Engineer: A phenylalanine sits in a loop of our target, a DUF982 domain-containing protein from Mesorhizobium, beside a helix that forms the rest of the site. We start from a 90-residue minibinder.

Target: MSQKHRDLDYLIQHYIECRRGKPWPLSVSAAVVAIRTVFRGCLASDYELATLIARAAVSRGQIVDFDLNEPAQAA

Starting binder: MSAEEARRFIIRFAFFLEVLESLGMSPEEIERVMRRNNPEKAELYSRIKGYGDDEERILRAIYRYFRDVKGVSEEDARELAELFRELRRR

In silico complex, binder last:
């Protein structure tokens, strides 16, 4: 869990950093797909992953497109 | 705006709001970030940010926004306000 969490956090940070300077919004849905492509063992739900990505991107001042289609109400 | 588009709008709005609240942003910060990102969602937020925890006034403002600004039917606007209530319950 700790190593996988560190790996996931690293991938998210890297993805966001690679997009630095792009003029268009970061698509949360596209970022989820991209992370899952690289981190095939990720057990987080799409909503959980989207939340982590969105928080990280907003914290870094990026413009984010919150383009998820379905709600995830469960904690 | 179709009913399907309106449902996506409110679902995404609620998620956006949840993320920004989880970061500890004030109402003014939330509006500023939303404005940069999506002016239509920022407009909806501007109509509710002053009501604090007054759920009744918040839901009424959401109902009116969809009915009056987005032009959905009264029935759909009620359903969208109820959906927002459900999305915000924790």

Analyst: That is the target's Phe66, and the binder's first helix lies across it. All structures and outcomes here are model predictions, untested by experiment. Each round is compared with the template, the best design so far.

Engineer: Round one puts methionine in place of binder Phe15, which packs on target Tyr47, Ala50, Thr51, Phe66 and Leu68. Say whether that raises binding.

Analyst: It doesn't; predicted binding falls sharply, and no reliable pose emerges. A flexible chain may fill this largely hydrophobic pocket less well than the ring.

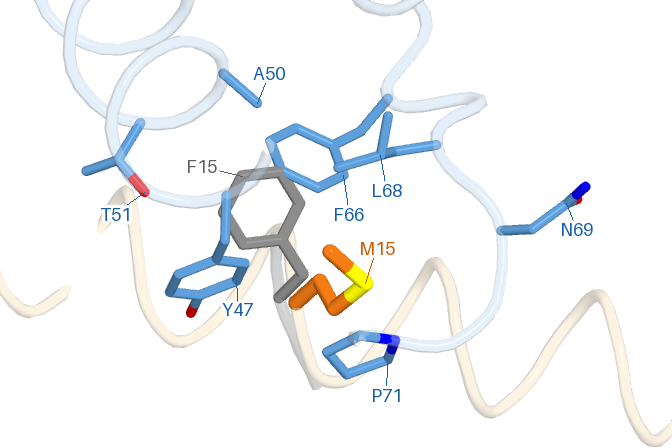
Methionine in place of Phe15 near Tyr47, Phe66 and Leu68, with the old side chain gray, the new one orange and target residues blue. The close-ups each come from a single predicted structure, whose polar contacts are dashed; only those that persist from model to model count as bonds in the text.

Engineer: Round two tries tyrosine in place of Phe15 and methionine in place of Glu18, which hydrogen-bonds to target Tyr47. Does that cost us anything?

Analyst: No cost; predicted binding roughly holds, and the template stays. Tyr15 packs only on target Tyr47 and Phe66, and Met18 has no lasting partner. New packing by binder Phe16 and Val19 may compensate.

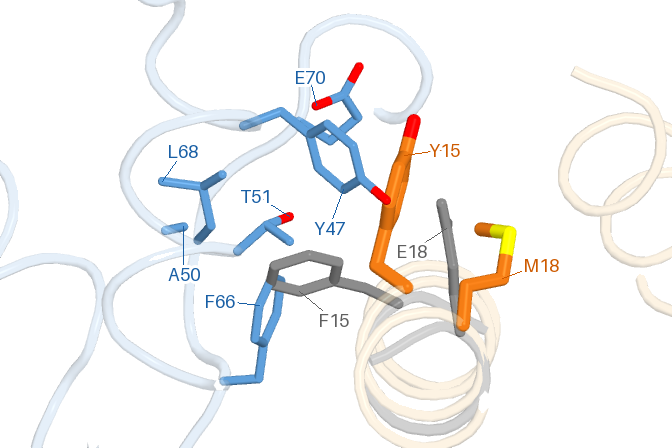
Tyrosine in place of Phe15 and methionine in place of Glu18, near target Tyr47 and Phe66.

Engineer: Round three has valine in place of Ser22, which hydrogen-bonds to target Arg55, and methionine in place of Arg36, which grazes target Ile63. Classify the effect on binding.

Analyst: Decreased, greatly, in the prediction, with the pose uncertain. Valine lacks serine's hydroxyl and suits helices poorly, but either edit could be responsible.

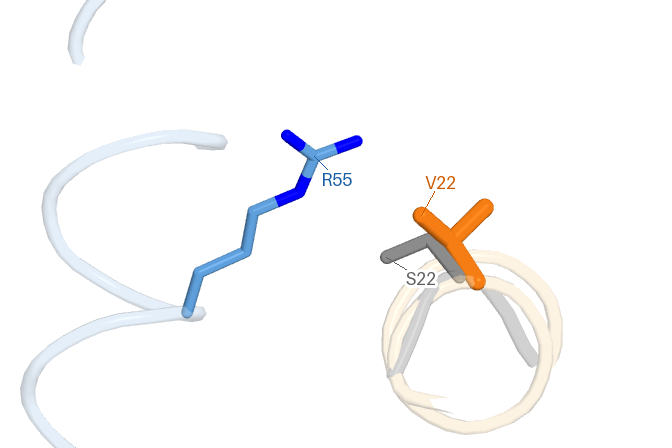
Valine in place of Ser22, beside target Arg55.

Engineer: Round four puts methionine in place of Ile11, which packs on target Pro71, and phenylalanine in place of Leu20, which packs on target Val58. Does binding rise?

Analyst: It doesn't; modelled binding drops steeply, with no dependable placement. The ring might crowd Val58, though the edits can't be separated.

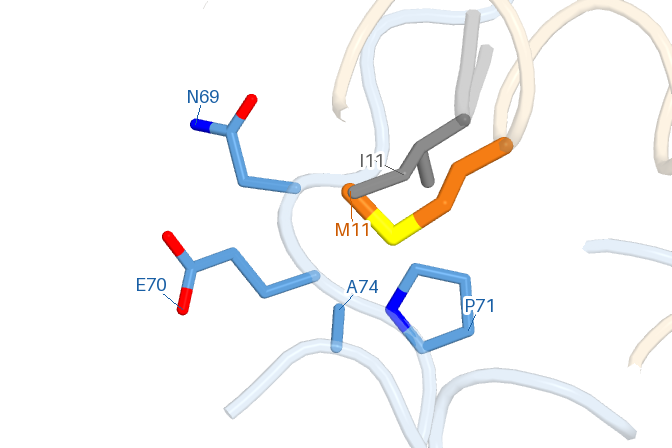
Methionine in place of Ile11, near target Asn69, Glu70 and Pro71.

Engineer: Round five has tyrosine in place of Arg12 and isoleucine in place of Leu87. Arg12 lies along target Phe66 to Leu68, hydrogen-bonding to the loop backbone and Asn69; Leu87 packs on target Pro71. Any cost?

Analyst: Yes, much predicted binding is lost, and the pose is unresolved. Tyrosine may be unable to reproduce those hydrogen bonds, but isoleucine could contribute too.

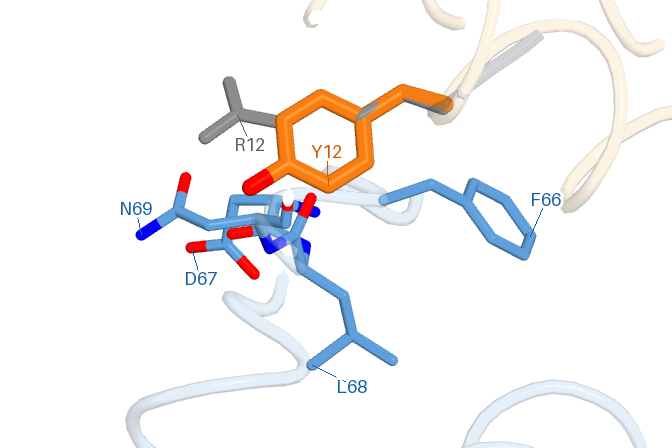
Tyrosine in place of Arg12, laid onto the earlier design's pose near target Phe66, Asp67, Leu68 and Asn69.

Engineer: Round six uses glutamine in place of Arg8, which brushes target Asn69, and valine in place of Glu18, the partner of target Tyr47. Classify the effect.

Analyst: Decreased, by prediction, without a trustworthy pose. Round two tolerates losing Glu18's hydrogen bond, so I suspect valine's branching or the loss of Arg8.

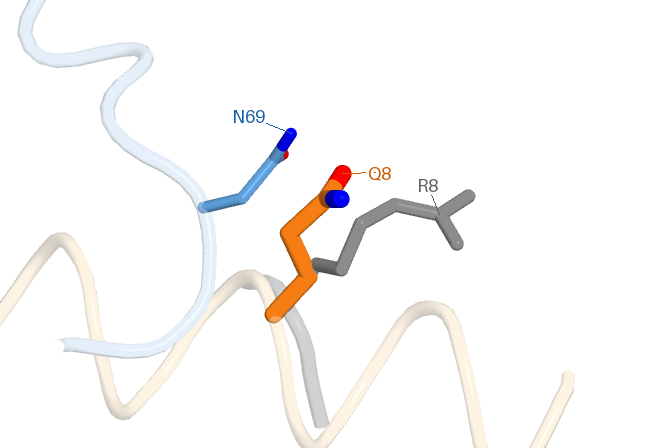
Glutamine in place of Arg8, near target Asn69.

Engineer: Round seven puts leucine in place of Phe15, in the pocket between target Tyr47 and Phe66. Say whether it raises binding.

Analyst: It doesn't; it lowers computed binding and leaves the pose in doubt. In this template, the smaller side chain may underfill the pocket.

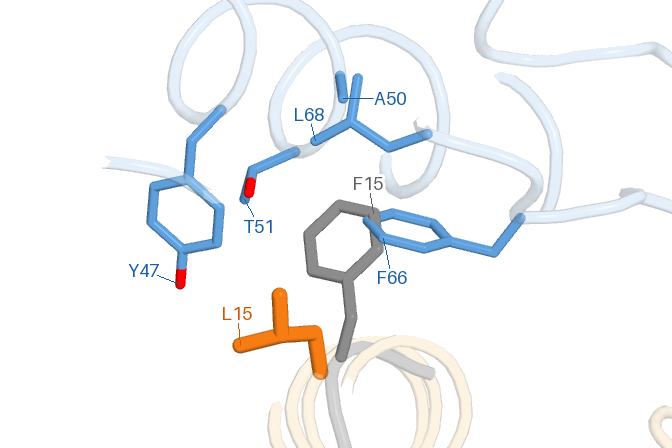
Leucine in place of Phe15, among target Tyr47, Ala50, Thr51, Phe66 and Leu68.

Engineer: Round eight tries glutamine in place of Leu87, which rests on target Pro71. Does it cost us anything?

Analyst: No, expected binding is about level. Gln87 makes no persistent contact, and binder Arg12 loses its bond to the target's Leu68 backbone. Leucine's packing seems dispensable. The starting design remains the template.

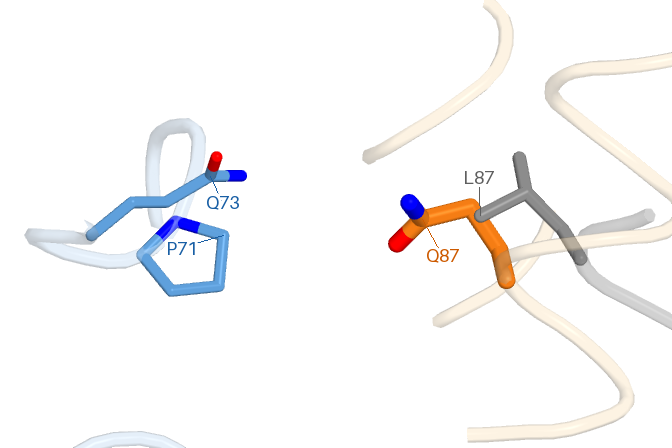
Glutamine in place of Leu87, near target Pro71 and Gln73.

Engineer: Round nine puts tyrosine in place of Ile11, which packs only on target Pro71. Classify the effect.

Analyst: Increased, by a large predicted margin. Tyr11 spans target Leu68, Asn69, Glu70 and Pro71, while binder Glu18 and Val19 gain packing on target Tyr47 and Thr51, respectively. The broad ring probably covers loop surface that isoleucine can't reach. This becomes the template.

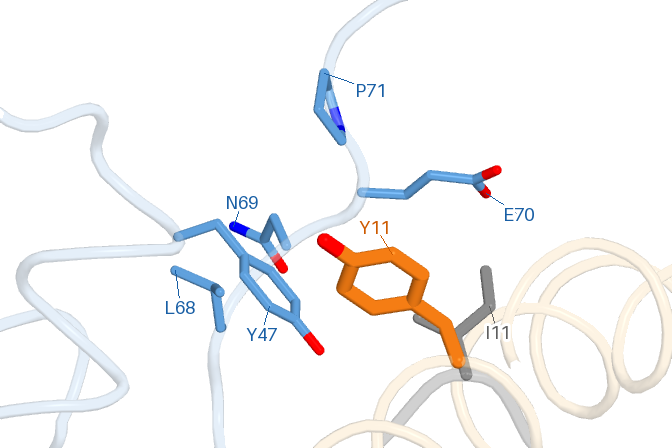
Tyrosine in place of Ile11, near target Leu68, Asn69, Glu70 and Pro71.

Engineer: Round ten has alanine in place of Arg7, which in this template forms a salt bridge with target Glu70. Does that raise binding?

Analyst: It doesn't; predicted binding falls a long way. Ala7 has no stable contact, and binder Val19 leaves target Thr51. The charge pair likely helps secure this end of the loop.

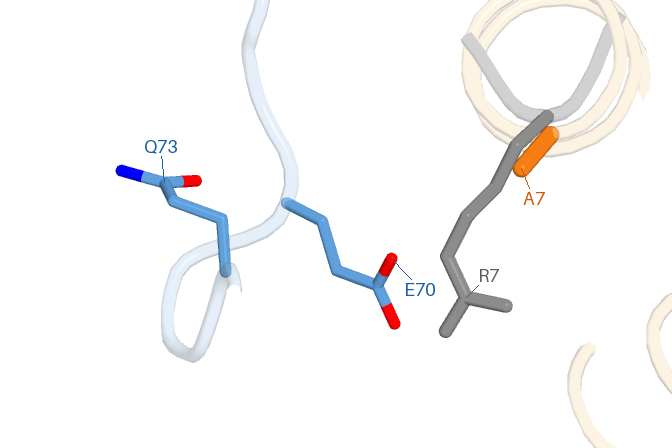
Alanine in place of Arg7, near target Glu70 and Gln73.

Engineer: Round eleven puts histidine in place of Phe16, which packs on target Phe66. Is there a cost?

Analyst: Yes, modelled binding is lost. His16 still meets Phe66, but a smaller, more polar ring is probably a poorer partner. Binder Arg36 also leaves target Ile63, while binder Arg90 reaches target Tyr47.

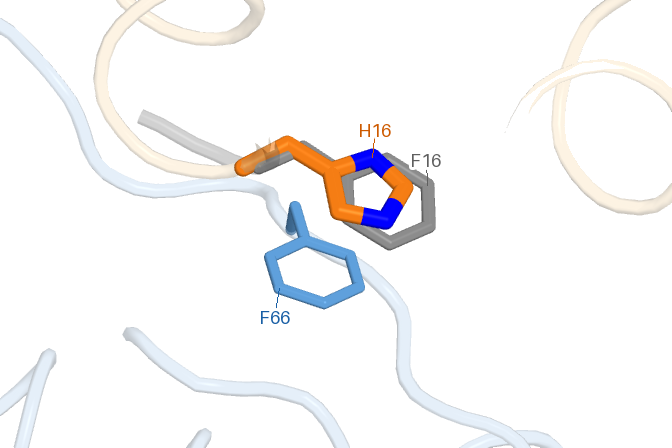
Histidine in place of Phe16, beside target Phe66.

Engineer: Round twelve has isoleucine in place of Leu23, which packs on target Arg55 and Val58, and alanine in place of Arg36, which packs on target Ile63. Classify the effect.

Analyst: Decreased, in the prediction. Ile23 keeps both partners and binder Arg90 gains target Tyr47, but Ala36 loses Ile63. That missing packing may matter, as may isoleucine's different shape.

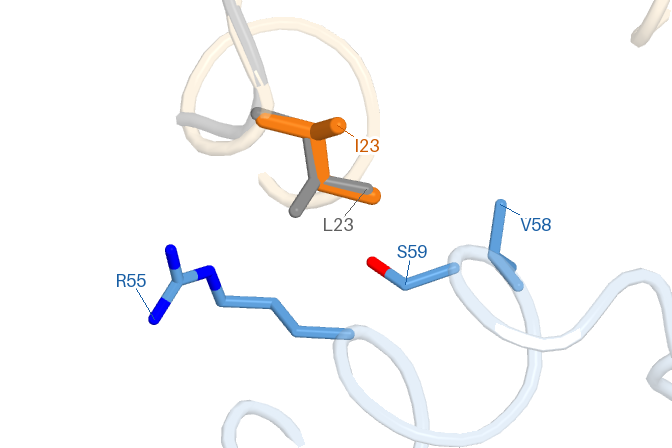
Isoleucine in place of Leu23, near target Arg55, Val58 and Ser59.

Engineer: Round thirteen puts glutamate in place of both Tyr11, lying along target Leu68 to Pro71, and Arg36, against target Ile63. Say whether binding rises.

Analyst: It doesn't; computed binding drops heavily, and no convincing pose remains. Glu11 gives up the ring and could repel target Glu70, though the charge reversal at 36 may share the blame.

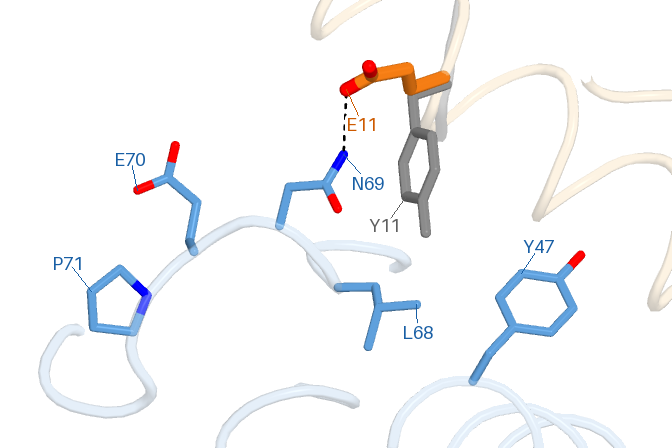
Glutamate in place of Tyr11, near target Leu68, Asn69, Glu70 and Pro71.

Engineer: Round fourteen has asparagine in place of Arg12, which hydrogen-bonds to target Asp67, Leu68 and Asn69, and leucine in place of Phe15, in the pocket by target Tyr47. Does that cost us anything?

Analyst: No, it gains predicted binding, and both edits enter the template. Asn12 keeps the bond to the Leu68 backbone, and binder Arg8 takes over those to Asp67 and Asn69. Leu15 retains all the pocket's partners and its backbone bonds to Tyr47, though binder Glu18 loses Tyr47 and Tyr11 loses target Pro71.

Shorter Asn12 may make room for Arg8. Leucine alone fares worse in round seven, so its fit apparently depends on Tyr11, Asn12 or both.

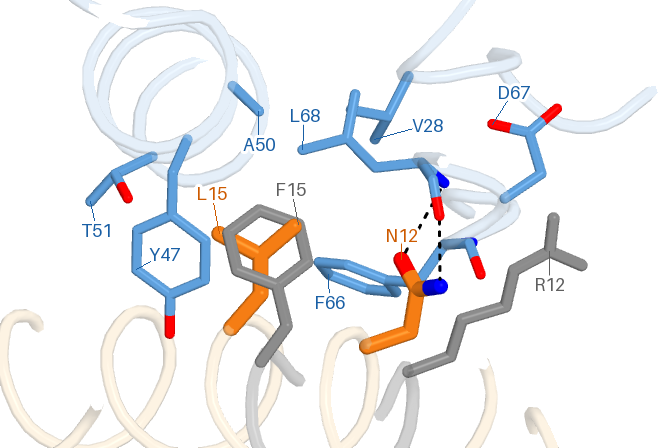
Leucine in place of Phe15 and asparagine in place of Arg12, near target Tyr47, Phe66, Asp67 and Leu68.

Engineer: Round fifteen tries phenylalanine in place of Tyr11, now packing on target Tyr47, Leu68, Asn69 and Glu70. Classify the effect.

Analyst: Decreased, and the predicted loss is large. Phe11 trades Asn69 for Pro71, and binder Leu15 loses target Ala50 and its bond to Tyr47, although binder Glu18 and Arg36 regain contacts. The hydroxyl seems important, yet no hydrogen bond from it appears, so the contacts don't explain a loss this size.

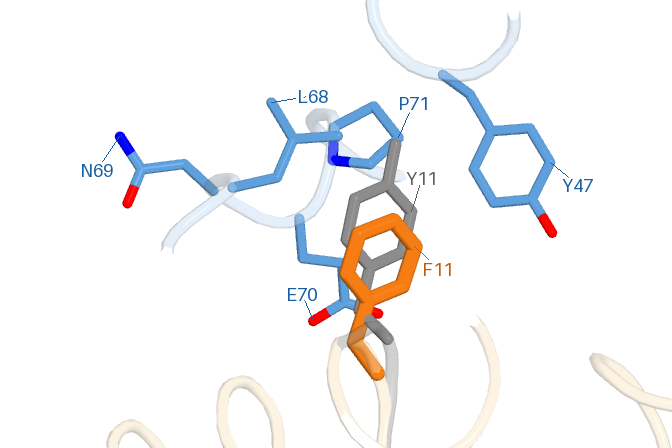
Phenylalanine in place of Tyr11, near target Tyr47 and Leu68 through Pro71.

Engineer: Round sixteen puts valine in place of Ala14 and tyrosine in place of Leu83. The old residues only skim target Tyr47 and Glu70, respectively. Does binding rise?

Analyst: It does, in the prediction, and both edits are kept. Val14 still only grazes Tyr47, while Tyr83 packs on Glu70 and hydrogen-bonds to it. Binder Tyr11, Glu18 and Arg36 recover contacts as Arg8, Val19 and Leu23 shed some. Another polar partner for Glu70 plausibly helps, but neither edit is tried alone.

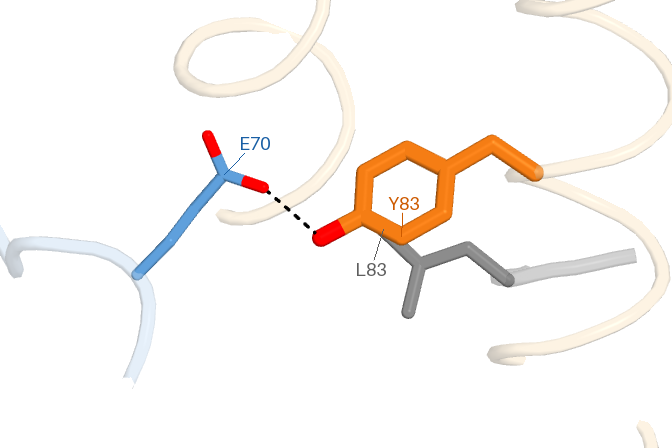
Tyrosine in place of Leu83, beside target Glu70.

Engineer: Which design is best overall?

Analyst: That one, carrying Tyr11, Asn12, Val14, Leu15 and Tyr83. It is predicted to bind far better than the start, with a confidently modelled interface.

Its sequence: MSAEEARRFIYNFVLFLEVLESLGMSPEEIERVMRRNNPEKAELYSRIKGYGDDEERILRAIYRYFRDVKGVSEEDARELAEYFRELRRR

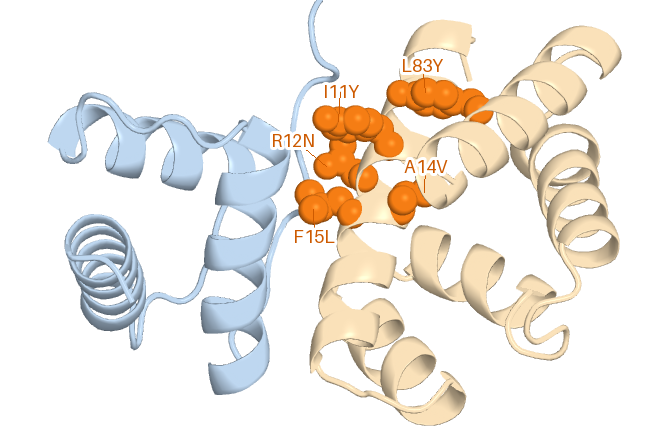
The whole final complex, with the target pale blue, the binder pale orange and side chains that differ from the start as orange spheres.

Engineer: So what does this target want from a binder?

Analyst: The predictions favor a helix that grips the loop from target Phe66 to Pro71. The clearest preferences are binder Tyr11 across that loop, Arg7 paired with target Glu70, and Phe16 against target Phe66. Position 15 suits a hydrophobic side chain matched to its neighbors, here leucine alongside Tyr11 and Asn12.

The best model also uses binder Asn12 and Arg8 to hydrogen-bond to the loop backbone, and Tyr83 to engage Glu70. Binder Val19, Ser22 and Leu23 line the target helix around Arg55, while Arg36 and Asn37 meet target Ile63.

The predictions argue against phenylalanine at 11, alanine at 7, histidine at 16 and, in the starting design, methionine or leucine alone at 15. Glutamate at 11 or 36, tyrosine at 12 and valine at 22 are suspect, but only from paired edits.